The target is an archaeal ribbon-helix-helix CopG domain-containing protein.

Target sequence: MKAPERITVAMDEDTFKVFKKMRDDLGISQSELMREALKFYSKHKTLFESIEDKKVYTHAEMLSAGEHIILDIDHWLLFLSFIESHPDKEKFWDLHREVCQAHAEQFKHKFYRAEYILKRLETCNFFKLHKTSKSDFTLVLGSDVPKKFVKMELEEIFAGMDFQVEIKEDFAKLRVKVLHDG

Starting binder: NSPEQDMLDFLRKFFPDNFDELEKLFKKSLKDKDSLEDFYKFIMKEFEKNGNVSDSDIQELKQLFAKLDDDMDQ

Predicted structure:
Amino acid sequence: MKAPERITVAMDEDTFKVFKKMRDDLGISQSELMREALKFYSKHKTLFESIEDKKVYTHAEMLSAGEHIILDIDHWLLFLSFIESHPDKEKFWDLHREVCQAHAEQFKHKFYRAEYILKRLETCNFFKLHKTSKSDFTLVLGSDVPKKFVKMELEEIFAGMDFQVEIKEDFAKLRVKVLHDG
Amino acid sequence: NSPEQDMLDFLRKFFPDNFDELEKLFKKSLKDKDSLEDFYKFIMKEFEKNGNVSDSDIQELKQLFAKLDDDMDQ
Repeated sequence: MKAPERITVAMDEDTFKVFKKMRDDLGISQSELMREALKFYSKHKTLFESIEDKKVYTHAEMLSAGEHIILDIDHWLLFLSFIESHPDKEKFWDLHREVCQAHAEQFKHKFYRAEYILKRLETCNFFKLHKTSKSDFTLVLGSDVPKKFVKMELEEIFAGMDFQVEIKEDFAKLRVKVLHDG
Repeated sequence: NSPEQDMLDFLRKFFPDNFDELEKLFKKSLKDKDSLEDFYKFIMKEFEKNGNVSDSDIQELKQLFAKLDDDMDQ
């Protein structure tokens, strides 16, 4: 049986602090921690090359909380189109408003800037976010179908959080100006 | 006072037993806006453990973080 390969690595102070804390928390040897970390990195490397670390954590947190499902954008747009043709559509919009007000209550303790709420919604694929100045944003929706849904959600969230925001409509876009962050 | 000093005073008031550690974490959080947001989330979790935090205290905290965030644009 072959002797194990040996290497020596230099670690800066901050990295070594992380290494020691993980070793102690897991109760394993330094060699075992290095092996497991390398296996983890090797297994997951491609995912992290294709998506930002922060978005990965956000998606995992949202799904693990059990309050979100993954849905095709095409199915979401189909539901909205059907609702708009329905004679009771105003009942849907009234209930949507209540859901959005509940989102505002959930966000009150999570976010302290309106921009970060916009980034959260972009991470959920409601739109592409383009910051045009410190206080001006363009939300690209891809069609007019979801515009009422997204606009109402933003209006109810910002109002519930006492953010002063102007929202203007363009074709397949929303323009957001933040006047005051709470 | 500066927003940084106001934050230190806030941390000392609400977390006196852990202030030295929180001061170190806070100073590290000022390196970029993502780190500042992460520190905010951490502090809000610590407030949830403390039953004596009012809505006005949370609003004060949010305003401090918004001011610190604005200072990073300079």

Every structure and binding effect described here comes from prediction, not measurement.

Does Leu36→Glu/Phe65→Ile gain or lose affinity relative to the template, the best binder so far? Binder Leu36, on helix 3, grazes target Tyr112, and Phe65, on helix 4, rests against it. Predicted affinity falls sharply, so the starting design remains the template. No reliable complex emerges, perhaps because adding a charge and removing a ring spoil the nonpolar surroundings of Tyr112.

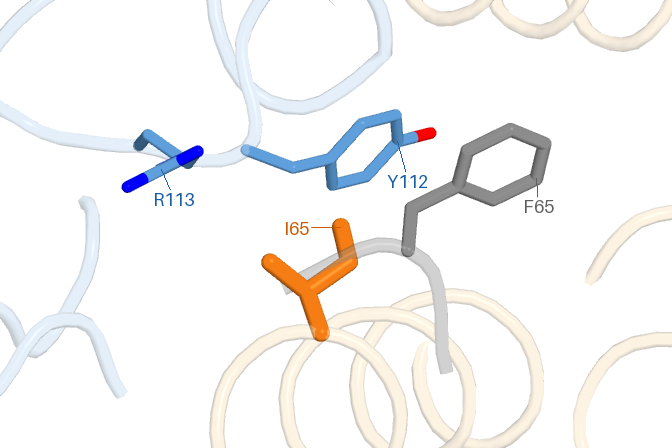
Phe65→Ile beside target Tyr112 and Arg113, with the old side chain gray, the new one orange and target residues blue. In every panel, a dashed line is a polar contact in that particular model; the text follows the consensus of the predictions, so the two can differ.

Imagine the template carrying Lys62→Leu/Asp73→Glu: how would its affinity compare? On helix 4, Lys62 touches target Tyr112 and hydrogen-bonds to the target's Lys108 backbone, while Asp73 pairs with target Lys134. Predicted affinity is lower. Glu73 shifts its salt bridge to target Lys131, and Leu62 still touches Tyr112 but cannot make the hydrogen bond. Either change could be responsible.

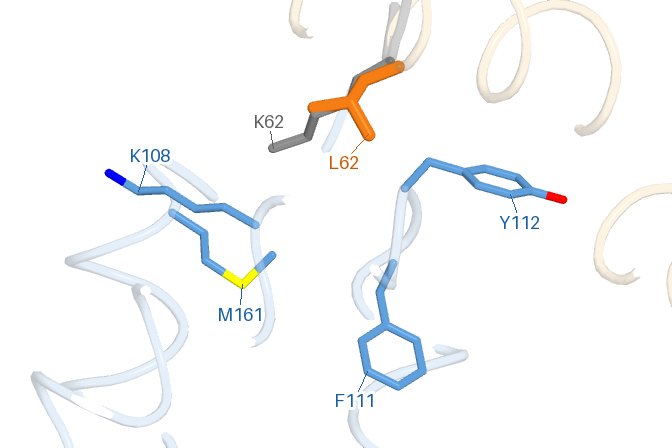
Lys62→Leu with target Lys108, Phe111, Tyr112 and Met161.

What does Leu36→Phe/Phe65→Trp do to the bound state? Both original residues border target Tyr112, Leu36 only loosely. The modelled complex is greatly destabilised, with no dependable placement of the binder. Two larger side chains may crowd the tyrosine or the binder's own helices.

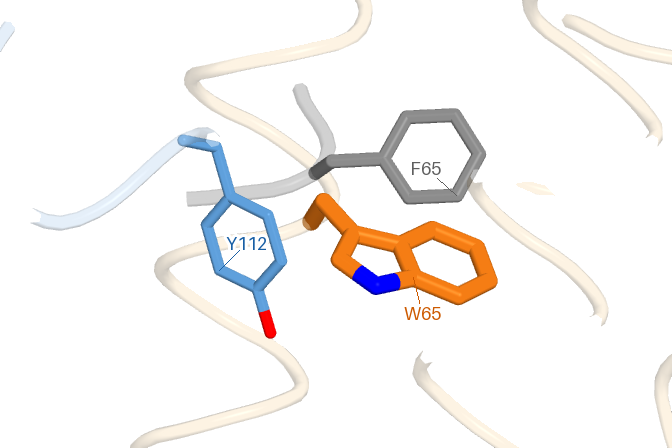
Phe65→Trp beside target Tyr112.

Is complex formation favoured by Lys33→Met/Leu36→Val? On helix 3, Lys33 lies near the like charges of target Arg113 and Lys131, and Leu36 brushes target Tyr112. Formation is predicted to be disfavoured. Met33 and Val36 make only glancing contacts, and binder Asp70 and Asp73 lose their salt bridges to target Lys134. Despite a new pairing of Asp73 with target Arg113, the rearrangement may outweigh any relief from repulsion.

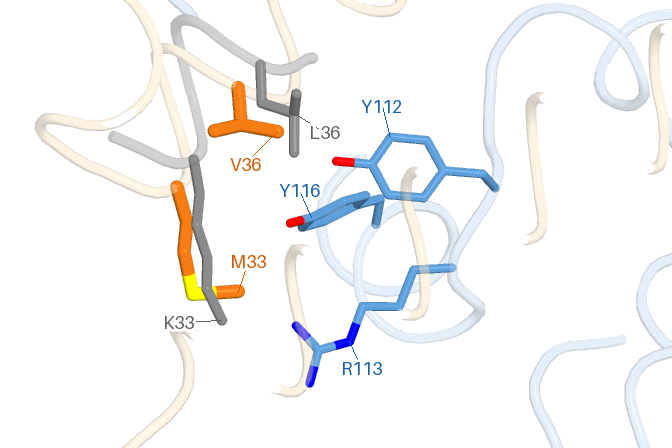
Lys33→Met/Leu36→Val with target Tyr112, Arg113 and Tyr116.

Does affinity rise or fall with Glu48→Arg/Ala66→Val? Glu48, on helix 3, has no lasting target contact, and Ala66, on helix 4, skims target Tyr112 and Arg113. Predicted affinity rises, and this variant becomes the template. Arg48 lies against target His109, Val66 also grazes target Asp181, and binder Glu37 and Tyr40 now reach target Phe111. Fuller coverage of this region may explain the gain.

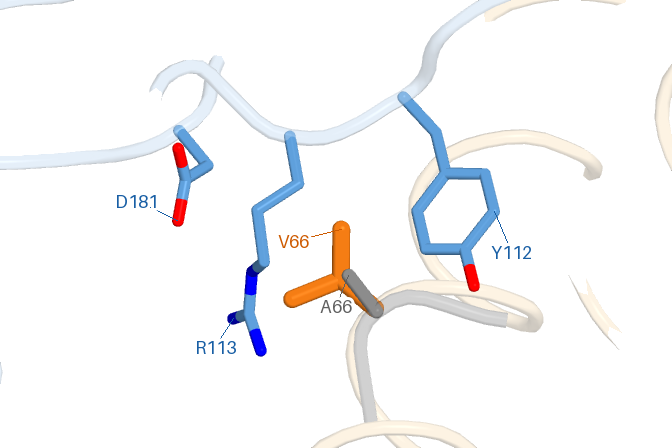
Ala66→Val with target Tyr112, Arg113 and Asp181.

How would a version with Glu37→Ala/Asp69→Lys compare? Glu37, on helix 3, pairs with target Lys54 and touches Phe111. Asp69, on helix 4, forms a salt bridge with target Arg113 and hydrogen bonds with Tyr112 and Tyr116. Computed affinity is far lower, and no credible binding arrangement appears. Alanine probably sacrifices contact, while lysine would face a like charge in Arg113.

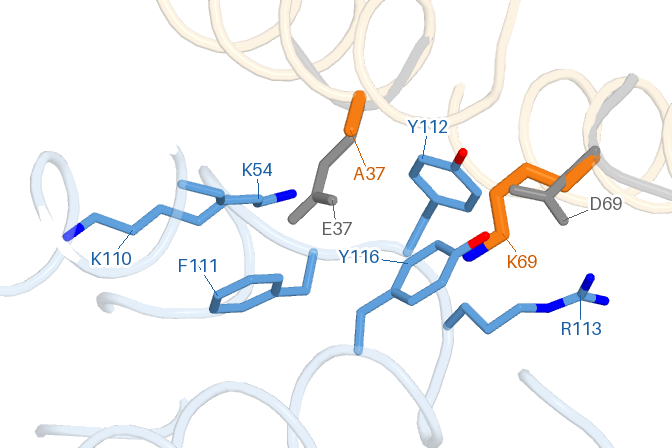
Glu37→Ala/Asp69→Lys overlaid on the template's pose, with target Lys54, Lys110, Phe111, Tyr112, Arg113 and Tyr116.

How does Asp34→Asn/Glu37→Asp affect the bound state? Both helix 3 acids pair with target Lys54, and Glu37 also meets target Phe111. The bound state is predicted to be less stable. Asn34 loses its salt bridge, while the shorter Asp37 keeps its own but no longer packs against Phe111. Both losses plausibly contribute.

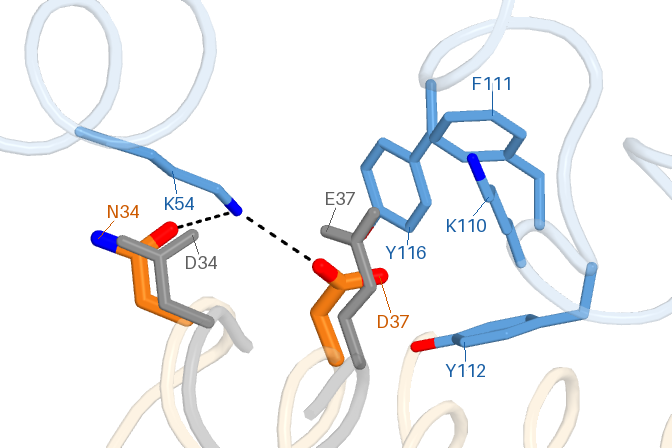
Asp34→Asn/Glu37→Asp with target Lys54, Lys110, Phe111, Tyr112 and Tyr116.

Does Met44→Ile/Asp69→Asn help or hinder complex formation? Met44, on helix 3, leans on target His109, and Asp69 engages target Tyr112, Arg113 and Tyr116. The prediction strongly disfavours formation. Ile44 scarcely reaches His109, and Asn69 hydrogen-bonds to all three partners but gives up the salt bridge and the packing against both tyrosines. Hydrogen bonds alone apparently cannot cover these combined losses.

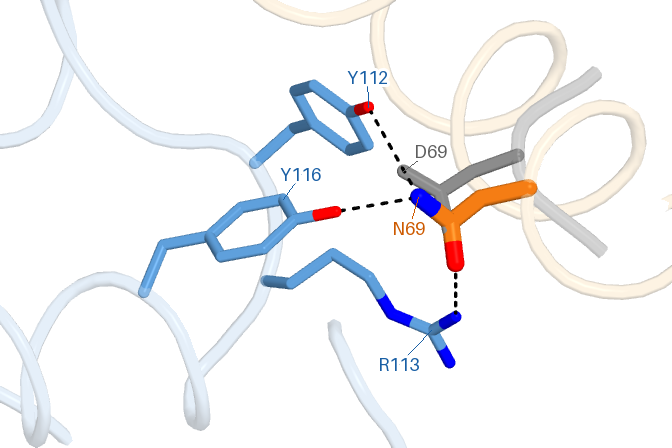
Asp69→Asn with target Tyr112, Arg113 and Tyr116.

Is affinity gained or lost with Glu37→Val/Asp70→Tyr? Glu37 contacts target Lys54 and Phe111, and Asp70, on helix 4, pairs with target Arg113. The predicted loss is large, leaving no trustworthy model of the complex. Two salt bridges become impossible, and valine may be too short to compensate through packing.

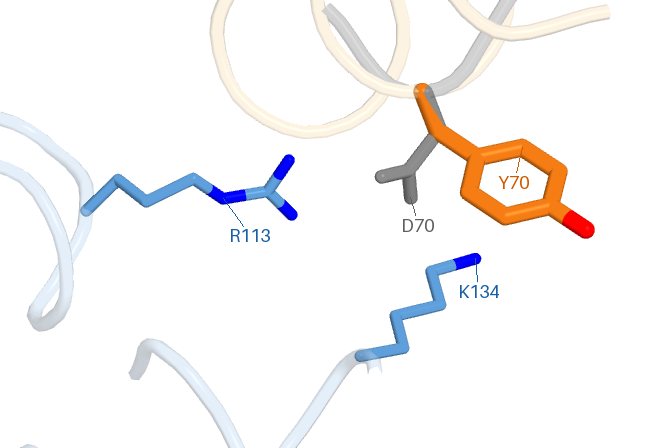
Asp70→Tyr overlaid on the template's pose, with target Arg113 and Lys134.

Suppose the template carries Glu37→Leu/Lys62→Arg: where would its affinity stand? Glu37 again meets target Lys54 and Phe111, while in this template Lys62 touches target Tyr112 and Phe163 and hydrogen-bonds to the Met161 backbone. Predicted affinity is higher, and both mutations enter the template. Leu37 nestles against target Phe111, Tyr112 and Tyr116, while Arg62 keeps the hydrogen bond and packs against Met161. Burying leucine among aromatic rings may more than repay the lost salt bridge, though this step cannot separate the two mutations.

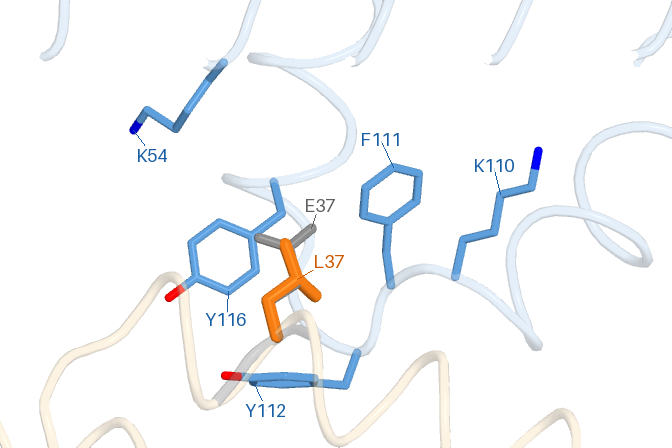
Glu37→Leu with target Lys54, Lys110, Phe111, Tyr112 and Tyr116.

What is the impact of Leu36→Ile/Asp70→Ser on the bound state? Leu36 lightly touches target Tyr112, and Asp70 now bridges target Arg113 and Lys134. The modelled complex is destabilised. Ile36 makes much the same contact, but Ser70 only brushes Arg113, so the missing salt bridges are the likelier cause.

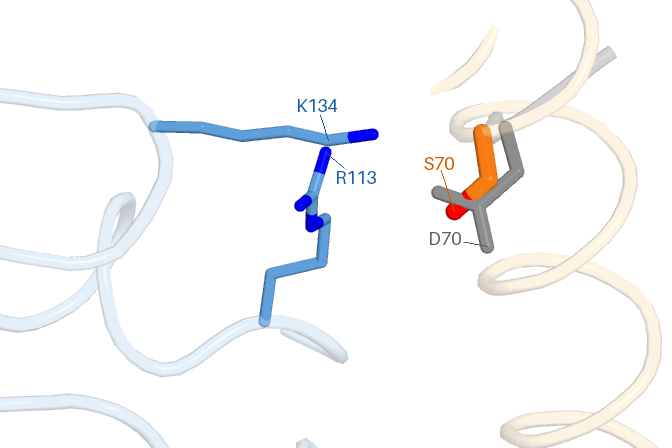
Asp70→Ser with target Arg113 and Lys134.

Is complex formation favoured or disfavoured by Asp34→Lys/Tyr40→Glu? Asp34 pairs with target Lys54. Tyr40, on helix 3, lies along target Lys110, Phe111 and Tyr112 and hydrogen-bonds to the Lys108 backbone. Formation is predicted to be heavily disfavoured, and the binder finds no convincing position. Lys34 would probably repel Lys54, and glutamate lacks the ring's broad packing surface.

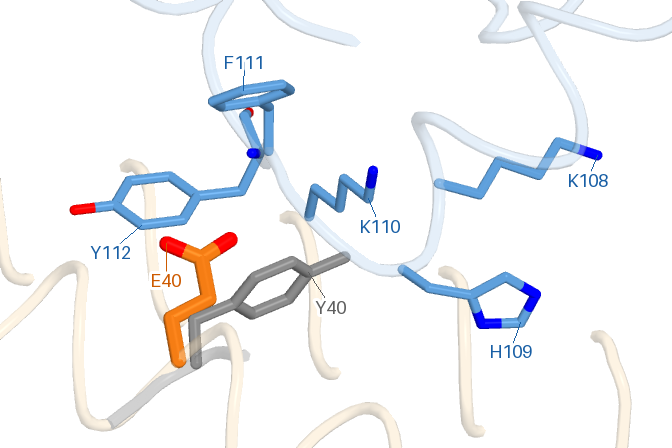
Tyr40→Glu overlaid on the template's pose, with target Lys108, His109, Lys110, Phe111 and Tyr112.

Does the Leu37→Phe/Arg62→Ile variant lose or gain affinity? Leu37 sits among target Phe111, Tyr112 and Tyr116, and Arg62 touches target Tyr112 and hydrogen-bonds to the Met161 backbone. Predicted affinity drops steeply, with no reliable complex to inspect. Phenylalanine may be too bulky here, and isoleucine cannot supply arginine's hydrogen bond.

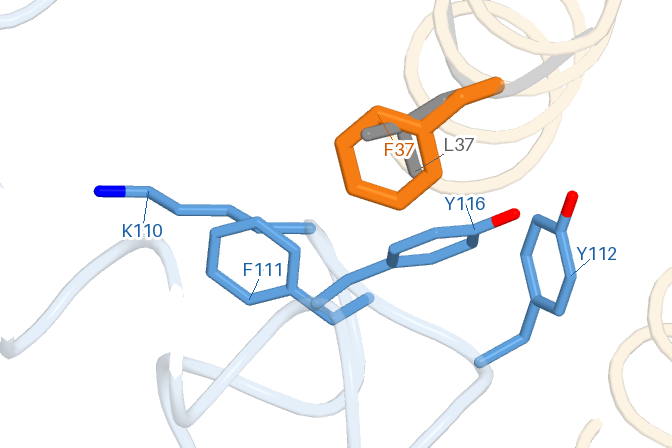
Leu37→Phe overlaid on the template's pose, with target Lys110, Phe111, Tyr112 and Tyr116.

Picture a binder differing only by Tyr40→Phe/Asp69→Arg: how would it compare? Tyr40 covers target Lys110 through Tyr112 and bonds to the Lys108 backbone, while Asp69 holds target Arg113 and both neighbouring tyrosines. Computed affinity is much lower, and the binder's placement is uncertain. Phe40 lacks only a hydroxyl, whereas Arg69 would confront Arg113 with a positive charge, making it the stronger suspect.

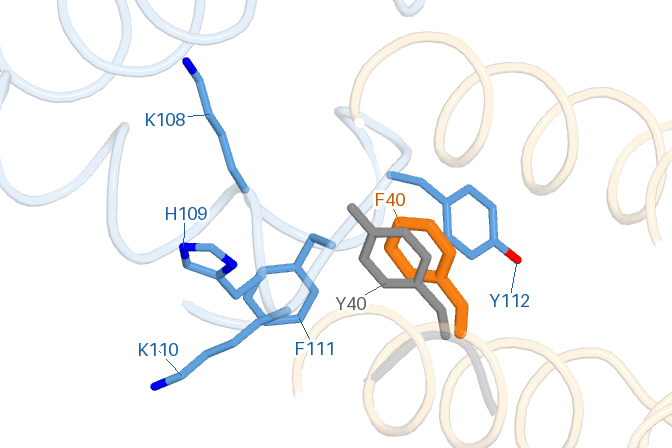
Tyr40→Phe overlaid on the template's pose, with target Lys108, His109, Lys110, Phe111 and Tyr112.

How does the bound state respond to Lys41→Arg/Gln59→Lys? Lys41, on helix 3, rests on target Lys110, and Gln59, on helix 4, skims target Gly182. The modelled complex is stabilised, making this the new template. Arg41 keeps the packing and adds a hydrogen bond to the Lys110 backbone, while Lys59 merely grazes target Asp162. The new bond is a plausible reason, although binder Gln63 loses one to the Gly182 backbone.

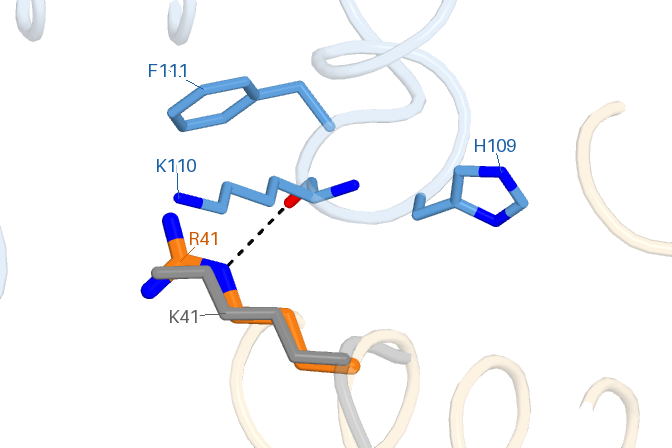
Lys41→Arg with target His109, Lys110 and Phe111.

Does Asp9→Asn/Tyr40→Phe favour or disfavour the complex? Asp9, on helix 1, has no persistent target contact, and Tyr40 retains its packing and its bond to the target's Lys108 backbone. Predicted binding is about the same, so the template stays. Asn9 remains out of contact, and Phe40 loses the hydrogen bond but still covers target Lys110, Phe111 and Tyr112. This suggests that the ring matters more than the hydroxyl, and points further to Arg69 in the previous Phe40 variant.

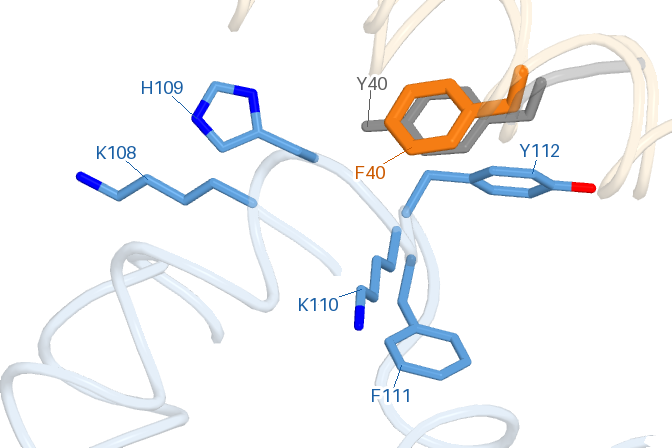
Tyr40→Phe with target Lys108, His109, Lys110, Phe111 and Tyr112.

The best design carries Glu37→Leu/Lys41→Arg/Glu48→Arg/Gln59→Lys/Lys62→Arg/Ala66→Val. It has a confidently modelled interface and is predicted to bind far better than the starting binder.

Final binder: NSPEQDMLDFLRKFFPDNFDELEKLFKKSLKDKDSLLDFYRFIMKEFRKNGNVSDSDIKELRQLFVKLDDDMDQ

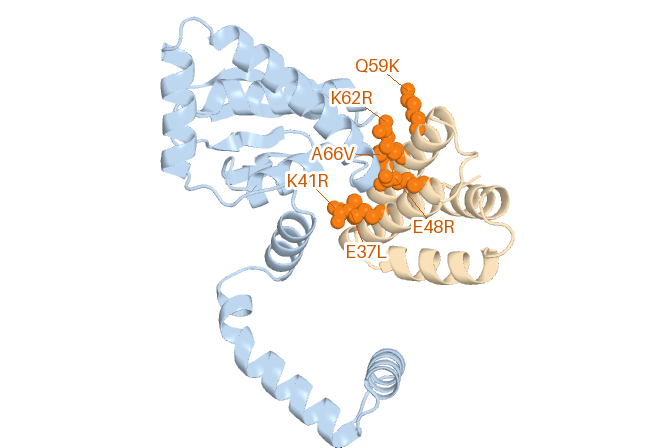
The final complex, with the target pale blue, the binder pale orange and side chains that differ from the start as orange spheres.

The predictions favour a binder whose helices 3 and 4 surround target Tyr112 with well-fitted nonpolar side chains: leucine at 36 and 37, an aromatic ring at 40, phenylalanine at 65 and valine at 66. Met44 and Arg48 cover target His109, while arginines at 41 and 62 reach the target's backbone. Acids answer the target's positive charges, with Asp34 facing Lys54, Asp69 and Asp70 facing Arg113, and Asp70 and Asp73 facing Lys134.

Since every step changes two residues, individual preferences remain inferences. The predictions argue against neutralising or reversing those acids, putting aliphatic residues at 62, removing the ring at 40, or adding more bulk or a new charge to the nonpolar residues around Tyr112.